# Side-chain changes in a minibinder against methyltransferase-like 26

The target is methyltransferase-like 26 from the gambiae species complex.

Target sequence, possibly a single domain: MNIMRRITNPAGERNKDPILDVLRRVLSKTEPNLRLLEISSGVGLHAAYFAKEFPNITFQPSEYDTTLFGSIDAYRQDVKNVEPPIFIDISKPCTDWQNEANINHTMPTGSIICSI

Starting binder: DDDEDEVIFVYTFDDGSVLIIEVDDDDNIVTVAPSPDREDLAREVYEKATFQGGLSVKELKERAREFAKDRPNVIVLFTRPDGDTHAVVFRFR

Backbone model:
């Protein structure tokens, strides 16, 4: 068993470029110190892929299924602007996310991008 | 309140094609790309999409808006882990 191993996601491979095209339209490549919260990061393919194009943005991956954390960590090894994954249950109120120690430390006000 | 709020829904079909649906704050479809003639399908997939915990796109929007209310320029990315044919980007200005 290998906890830190990239898990293949064919659906994520198919839609990574269409989603990246949307991000190119809506994200700044020049504004410093941006942070993006990705919710339900899955295997971690997307955050690592998008982070290469936006070195000005720190990506915060998250997952409900913590068994995917090893794959997220494996994908982010080649980039410096992707944080370790955090646990988020989106079925809970957003205030519960804000009270978890991880999200308050990594997603300060004034520069946070939230996903649900 | 943000008068430039935007939901961008990226739906990926089994054949690999995509539909990019832009929806305003009142849930009106603004753009359907690359196939603007598919607005009826765009409405159906937007209304019926479900995410972790059975949440709809509208419920995701409410949670993202609450998270962003004290966090200006929030841009939100969500990917589905369990079958992964779509993503939702929330942009609050």
């Amino acid at each position: 068993m290998n906890i830190m191993r990239r898990i293949t996601n064919p659906a994520g491979e198919r839609n990574k470029d269409p989603i990246l095209d949307v991000l190119r339209r809506v994200l700044s490549k020049t504004e410093p110190n941006l942070r993006l919260l990705e919710i339900s990061s899955g295997v971690g393919l997307h955050a690592a892929y998008f982070a290469k194009e936006f070195p000005n943005i720190t990506f915060q991956p998250s997952e409900y299924d913590t068994t995917l954390f090893g794959s997220i960590d494996a994908y982010r090894q080649d980039v410096k602007n992707v944080e370790p994954p955090i646990f988020i249950d989106i079925s809970k109120p957003c205030t519960d996310w804000q009270n978890e120690a991880n999200i308050n430390h990594t997603m300060p006000t004034g520069s946070i991008i939230c996903s649900i | 309140d943000d008068d430039e709020d935007e939901v961008i829904f990226v739906y990926t079909f089994d054949d690999g094609s995509v539909l990019i649906i832009e929806v305003d704050d009142d849930d009106n479809i603004v753009t359907v790309a690359p196939s603007p003639d598919r607005e009826d399908l765009a409405r159906e997939v937007y209304e019926k999409a479900t995410f972790q915990g059975g949440l709809s796109v509208k419920e995701l929007k409410e949670r993202a808006r609450e998270f962003a209310k004290d966090r200006p320029n929030v841009i939100v990315l969500f990917t589905r882990p369990d079958g992964d044919t779509h993503a939702v980007v929330f942009r609050f200005r």

All structures and binding effects described here come from a prediction model, not from bench experiments.

## The binder's sheet and the contacts around target Ile90

The first variant changes binder proline 81 to histidine and arginine 91 to tyrosine. In the starting design, our initial reference, Pro81 has no consistent partner and Arg91 rests on target Val26. Predicted affinity is about unchanged, so neither change is kept. His81 hydrogen-bonds to the backbone of target Ser40 and meets Gly42 and His46, while Tyr91 lies against target Leu27. Added contacts do not necessarily improve a design.

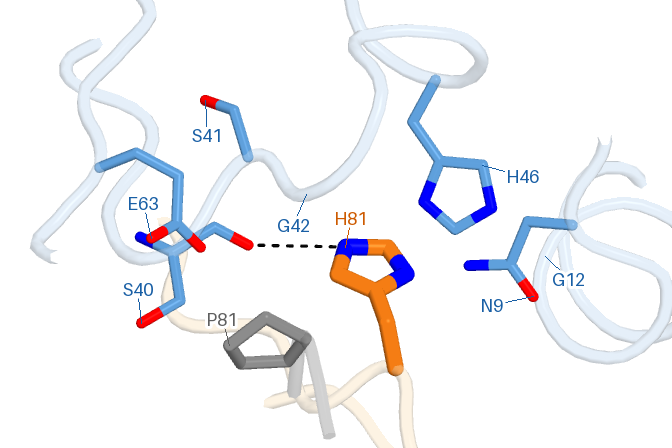
Proline 81 to histidine near target Ser40, Gly42 and His46, with the old side chain gray, the new one orange and target residues blue. Here and below, any dashes link polar atoms that lie close in one sampled model; the text counts only contacts that most of the models share.

Next, binder glycine 16 goes to aspartate, glutamine 52 to arginine and arginine 63 to valine. Gly16 grazes target Arg14, Gln52 hydrogen-bonds to target Asp89, and both Gln52 and Arg63 bond to the target's Ile90 backbone. Predicted affinity decreases. Asp16 gains a salt bridge with target Arg14, but Arg52 touches only target Tyr64, and Val63 only target Trp97. The lost hydrogen bonds may outweigh the new charge pair.

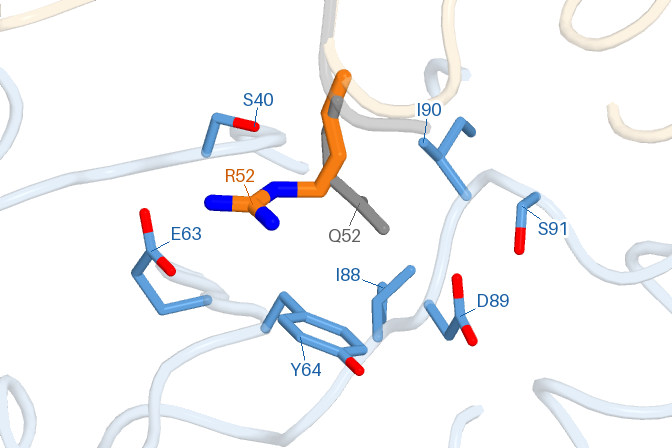
Glutamine 52 to arginine, with target Tyr64, Asp89 and Ile90.

Another variant changes binder phenylalanine 13 to leucine and isoleucine 75 to lysine. Phe13 brushes target Arg14, and Ile75 sits against target Leu27 and Ile113. By the model, it is about as likely to bind as the reference, which stays. Leu13 has no lasting contact, while Lys75 lies along target Val26 and Leu27, where its methylene groups may stand in for isoleucine.

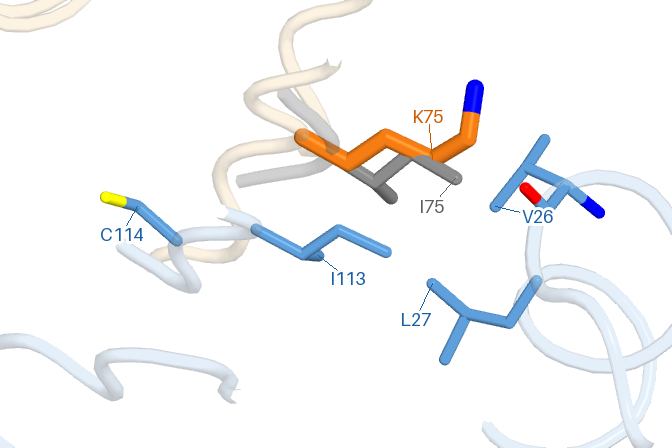
Isoleucine 75 to lysine beside target Val26, Leu27 and Ile113.

Binder glutamate 6 to tryptophan comes paired with valine 89 to glutamate. Glu6 has no regular partner, and Val89 lightly meets target Val22, Leu23 and Val26. The pair is expected to reduce affinity. Trp6 finds no partner either, Glu89 contacts target Val26, and binder Gln52 loses its bond to the target's Ile90 backbone. A carboxylate beside this nonpolar helix face probably sheds water without compensation.

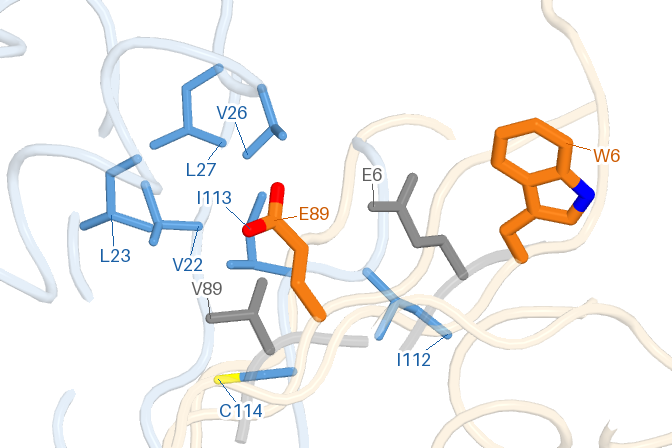
Valine 89 to glutamate and glutamate 6 to tryptophan, with target Val22, Leu23 and Val26.

The next variant combines binder phenylalanine 67 to glutamine, alanine 87 to tryptophan and valine 89 to arginine. Phe67 nests among target residues including Leu37, Cys94, Trp97 and Ile112; Ala87 touches target Ile19, and Val89 skims the same helix. This is predicted to destabilize the complex greatly. Gln67 retains only target Cys94, Trp87 meets target Ile19 and Leu23, and Arg89 meets target Val26. Binder Glu22 also loses its salt bridge to target Arg25. Lost aromatic packing and crowding along the helix could both contribute.

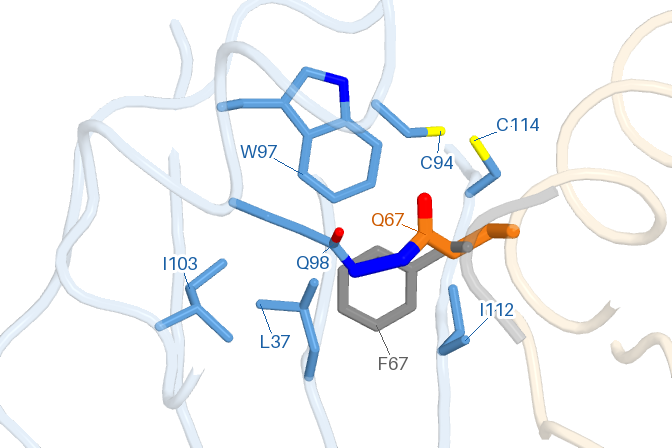
Phenylalanine 67 to glutamine among target Leu37, Cys94, Trp97 and Ile112.

Now binder arginine 71 goes to glutamine, glycine 83 to methionine and arginine 91 to tryptophan. Arg71 touches target Thr109, Arg91 touches target Val26, and Gly83 has no persistent contact. The model makes this variant less likely to bind. Gln71 moves to target Ile112, Trp91 stays on Val26, and Met83 remains unengaged. These local contacts explain little, although binder Gln52 and Leu55 lose contacts with target Ile90 and Ser91, respectively.

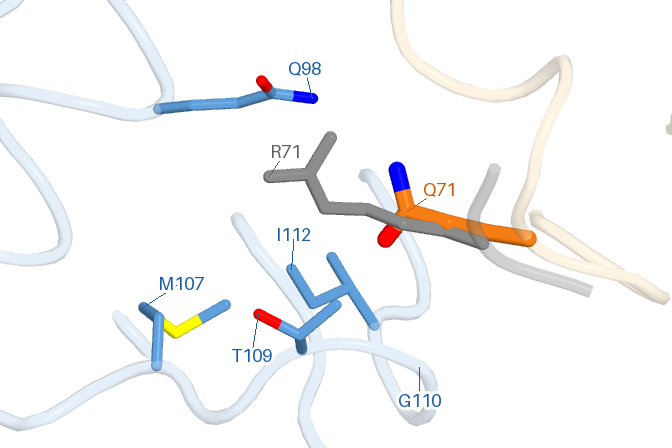
Arginine 71 to glutamine near target Thr109 and Ile112.

Binder leucine 55 to alanine is tried with valine 89 to proline. Leu55 covers target Ile90 and Ser91, while Val89 lies at the edge of target Val22, Leu23 and Val26. Predicted affinity decreases sharply. The binder shifts, Pro89 meets target Ser115, and Ala55 hardly reaches target Ile90. Proline lacks the amide hydrogen used in strand pairing, so it may distort the sheet, adding to the loss of leucine's packing.

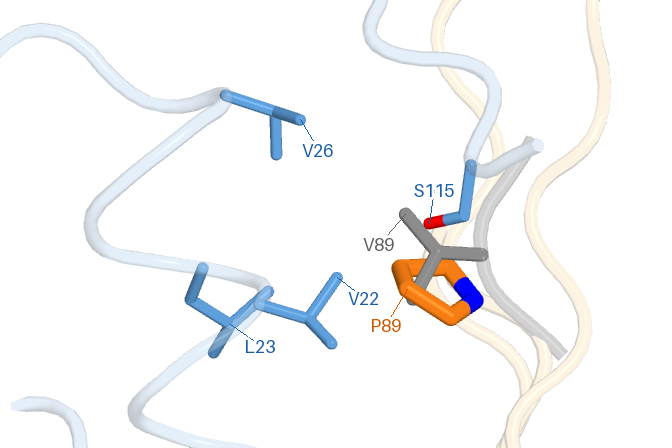
Valine 89 to proline, with target Val22, Leu23, Val26 and Ser115.

The following variant changes binder leucine 55 to glutamate and histidine 86 to glutamine. Leu55 again starts on target Ile90 and Ser91, and His86 just reaches target Asn15. The changes are predicted to destabilize the complex, leaving the starting design as the reference. Glu55 keeps only Ile90, Gln86 has no stable contact, and binder Gln52 loses its hydrogen bonds to target Asp89 and Ile90. A negative charge near Asp89 plausibly unsettles this patch.

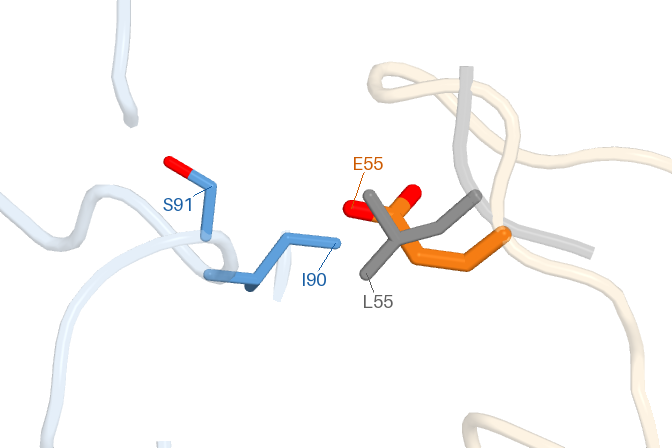
Leucine 55 to glutamate beside target Ile90 and Ser91.

## Binder strand 4 and its approach loop

Next come binder arginine 71 to asparagine and proline 81 to asparagine. Arg71 leans on target Thr109, and Pro81 lacks a steady partner. Predicted affinity increases greatly, and this variant becomes the reference. Asn71 hydrogen-bonds to the backbone of target Ile113. Asn81 bonds to target Asn15, makes a backbone hydrogen bond to Asn9, and sits against Ala11 and Gly12. The binder repositions, with strand 4 paired along target Arg35, Leu37 and Ile39. The short amides may secure both ends of that strand, though neither can be credited alone.

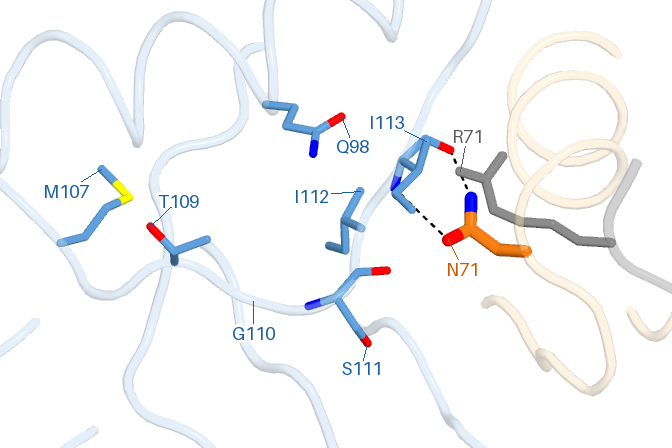
Arginine 71 to asparagine near target Thr109, Ile112 and Ile113.

On this reference, binder isoleucine 20 goes to glutamine and leucine 77 to lysine. Ile20 touches target Val22, and Leu77's side chain lies among target Leu36, Glu38 and Phe50. The combination is expected to reduce affinity and is dropped. Gln20 adds a hydrogen bond to target Arg25, and Lys77 forms a salt bridge with target Glu38 while keeping the backbone pairing. Burying polar groups by target Val22, Ile19 and Phe50 probably costs more than those bonds return.

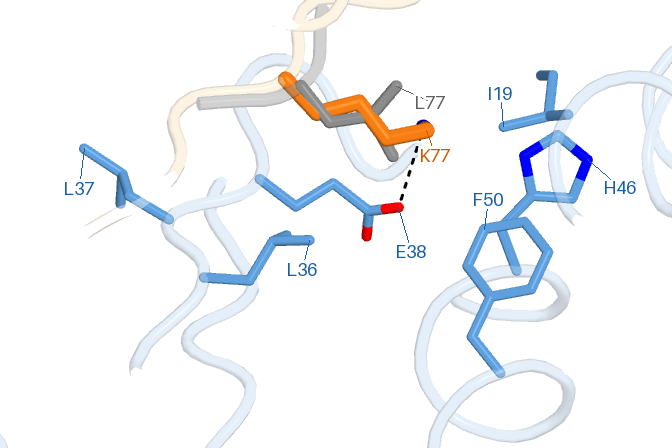
Leucine 77 to lysine among target Ile19, Leu36, Glu38 and Phe50.

Binder aspartate 14 to lysine is then paired with isoleucine 75 to valine. Asp14 grazes target Arg14, and Ile75 contacts target Leu27, Leu34 and Leu36. The pair is predicted to stabilize the complex, and both changes enter the reference. Lys14 still only grazes Arg14. Val75 gives up Leu34 but retains the other leucines and the backbone bonds to target Arg35 and Leu37. Valine may fit the paired strands more comfortably, but the contacts show no clear cause.

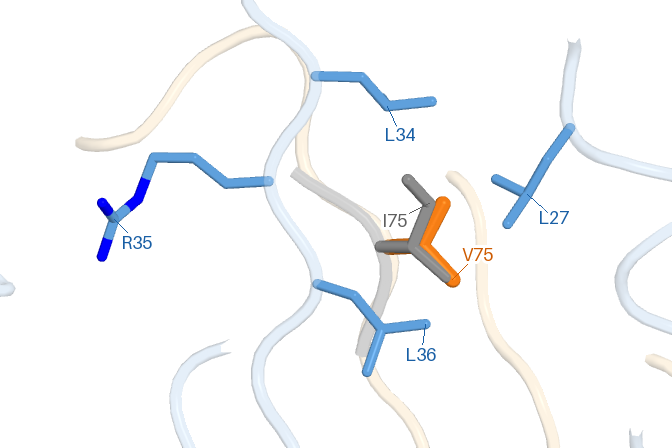
Isoleucine 75 to valine, with target Leu27, Leu34, Arg35 and Leu36.

## Binder helix 2 and the surrounding loops and strands

The next variant takes binder lysine 14 to leucine, phenylalanine 67 to tryptophan and asparagine 71 to methionine. Lys14 skims target Arg14, Phe67 fits against target Leu37, Trp97, Ile112 and Cys114, and Asn71 bonds to the target's Ile113 backbone. By the model, it is far less likely to bind. Leu14 remains peripheral, Trp67 contacts only target Cys94 and Trp97, and Met71 trades the hydrogen bond for contact with target Ile112. An oversized ring and a missing polar anchor are both plausible causes.

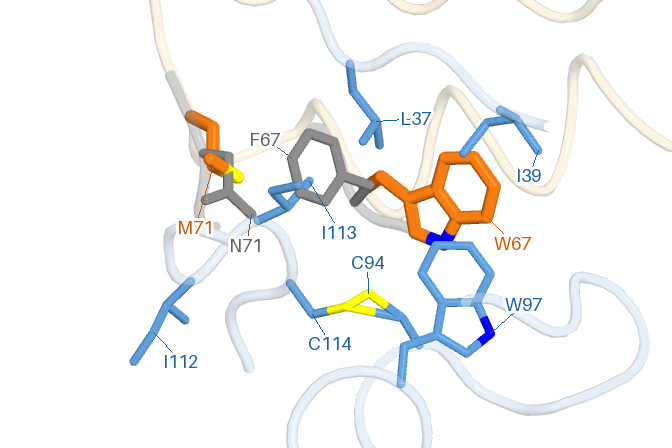
Phenylalanine 67 to tryptophan and asparagine 71 to methionine around target Cys94, Trp97, Ile112 and Ile113.

Binder glutamine 52 to asparagine accompanies threonine 79 to tyrosine. Gln52 touches target Tyr64 and hydrogen-bonds to Ser40 and the Ile90 backbone, while Thr79 bonds to the target's Ser40 backbone. Predicted affinity holds roughly level, and the reference stands. The shorter Asn52 scarcely reaches the target, whereas Tyr79 bonds to target Glu38 and meets Ile19, Ser41 and His46. A gain at one site may offset a loss at the other.

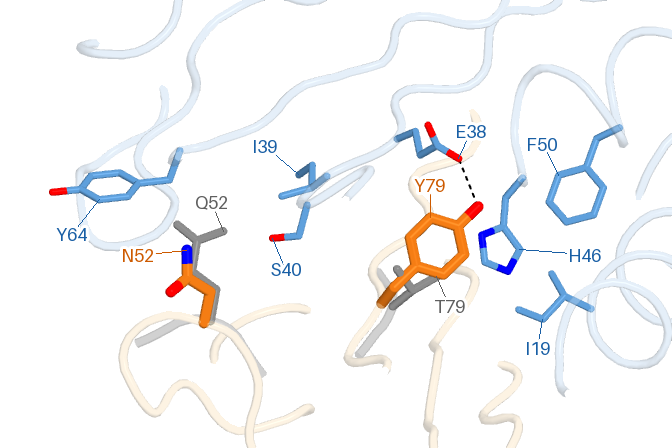
Threonine 79 to tyrosine and glutamine 52 to asparagine, with target Glu38, Ser40, His46 and Tyr64.

Another variant changes binder lysine 14 to aspartate and asparagine 73 to leucine. Lys14 has marginal contact with target Arg14; Asn73 rests on target Leu34 and pairs backbone to backbone with Arg35. This is expected to reduce affinity substantially. The binder shifts, Asp14 stays marginal, and Leu73 loses both contacts, merely brushing target Ile113. Since an earlier reference tolerated Asp14, suspicion falls on Leu73: asparagine readily adopts loop conformations that leucine disfavors.

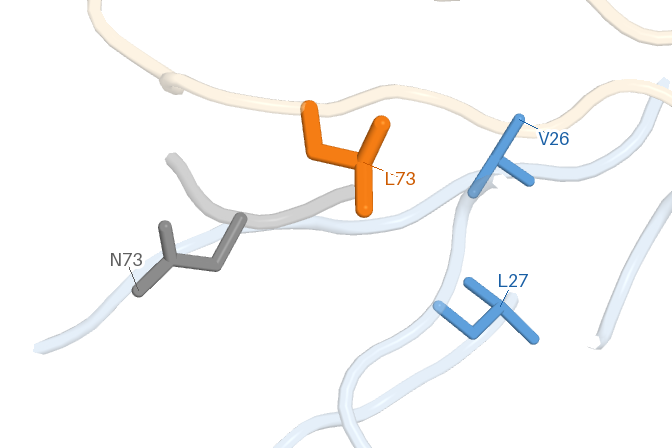
Asparagine 73 to leucine, with the old binder overlaid on the new pose and target Val26 and Leu27 drawn.

Binder glutamate 47 to arginine, valine 74 to threonine and phenylalanine 78 to valine are tried together. Glu47 has no regular partner, Val74 touches target Arg35, and Phe78 touches target Ile39 and Ile90. The set is expected to enhance affinity and becomes the reference. Arg47 remains unengaged, Thr74 adds target Leu36, and Val78 keeps only Ile39. Binder Gln52, Leu55 and Leu60 gain contacts with target Asp89, Ser91 and Ile90, respectively. The smaller Val78 may let that target loop settle closer, though no variant isolates it.

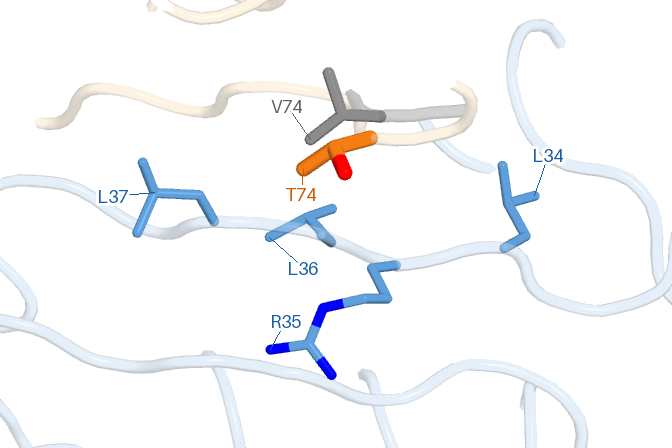
Valine 74 to threonine alongside target Leu34, Arg35, Leu36 and Leu37.

From there, binder isoleucine 8 goes to glutamate and glutamate 66 to alanine. Ile8 rests on target Val22, and Glu66 hydrogen-bonds to the target's Cys94 backbone. Predicted affinity stays much the same, so neither is adopted. Glu8 keeps Val22 and adds a salt bridge to target Arg25, while Ala66 loses the hydrogen bond. The effects may cancel, or both may be small.

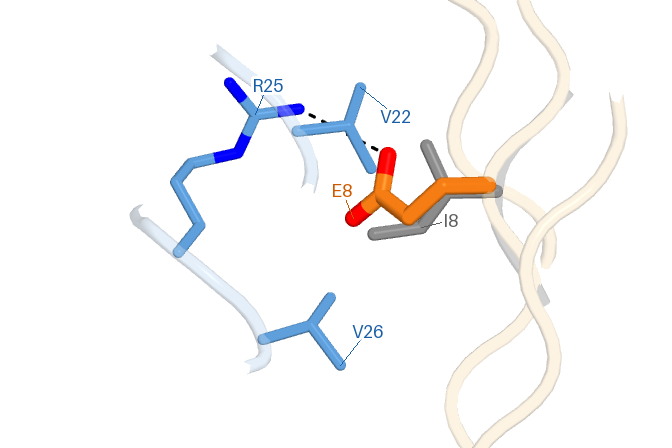
Isoleucine 8 to glutamate near target Val22, Arg25 and Val26.

## The whole interface

The best design carries Lys14, Arg47, Asn71, Thr74, Val75, Val78 and Asn81, and by the model it is far more likely to bind than the start.

Its sequence is: DDDEDEVIFVYTFKDGSVLIIEVDDDDNIVTVAPSPDREDLAREVYRKATFQGGLSVKELKERAREFAKDNPNTVVLVTRNDGDTHAVVFRFR

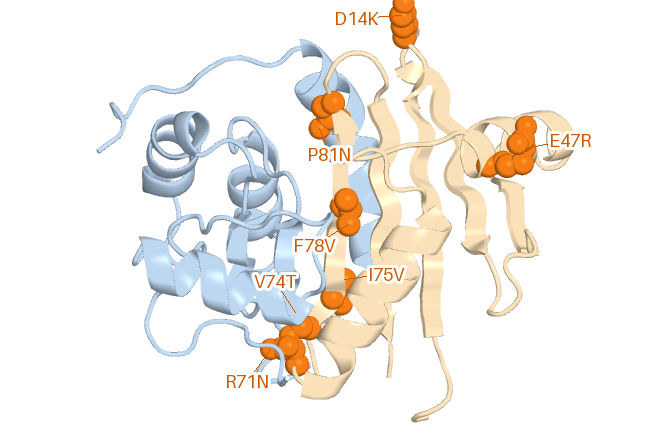
The final complex, with the target pale blue, the binder pale orange and side chains that differ from the start as orange spheres.

The predictions favor a binder strand paired with the backbone of target Arg35, Leu37 and Ile39. On the binder, that means compact side chains at 74, 75 and 78, nonpolar Leu77, and asparagines at 71, 73 and 81 making hydrogen bonds at either end. Binder Phe67 suits the hydrophobic patch around target Trp97, while binder Gln52, Leu55 and Arg63 hold the target's Ile90 loop. Against the helix bearing target Ile19, Val22 and Val26, the model prefers modest nonpolar residues such as binder Ile20, Ala87 and Val89.

Since changes always came in groups, the cautions are inferences. The predictions argue against charge at binder 55, 77 or 89, proline at 89, glutamine or tryptophan at 67, longer side chains at 71, and leucine at 73. They also give no reason to trade existing packing or hydrogen bonds for a new salt bridge.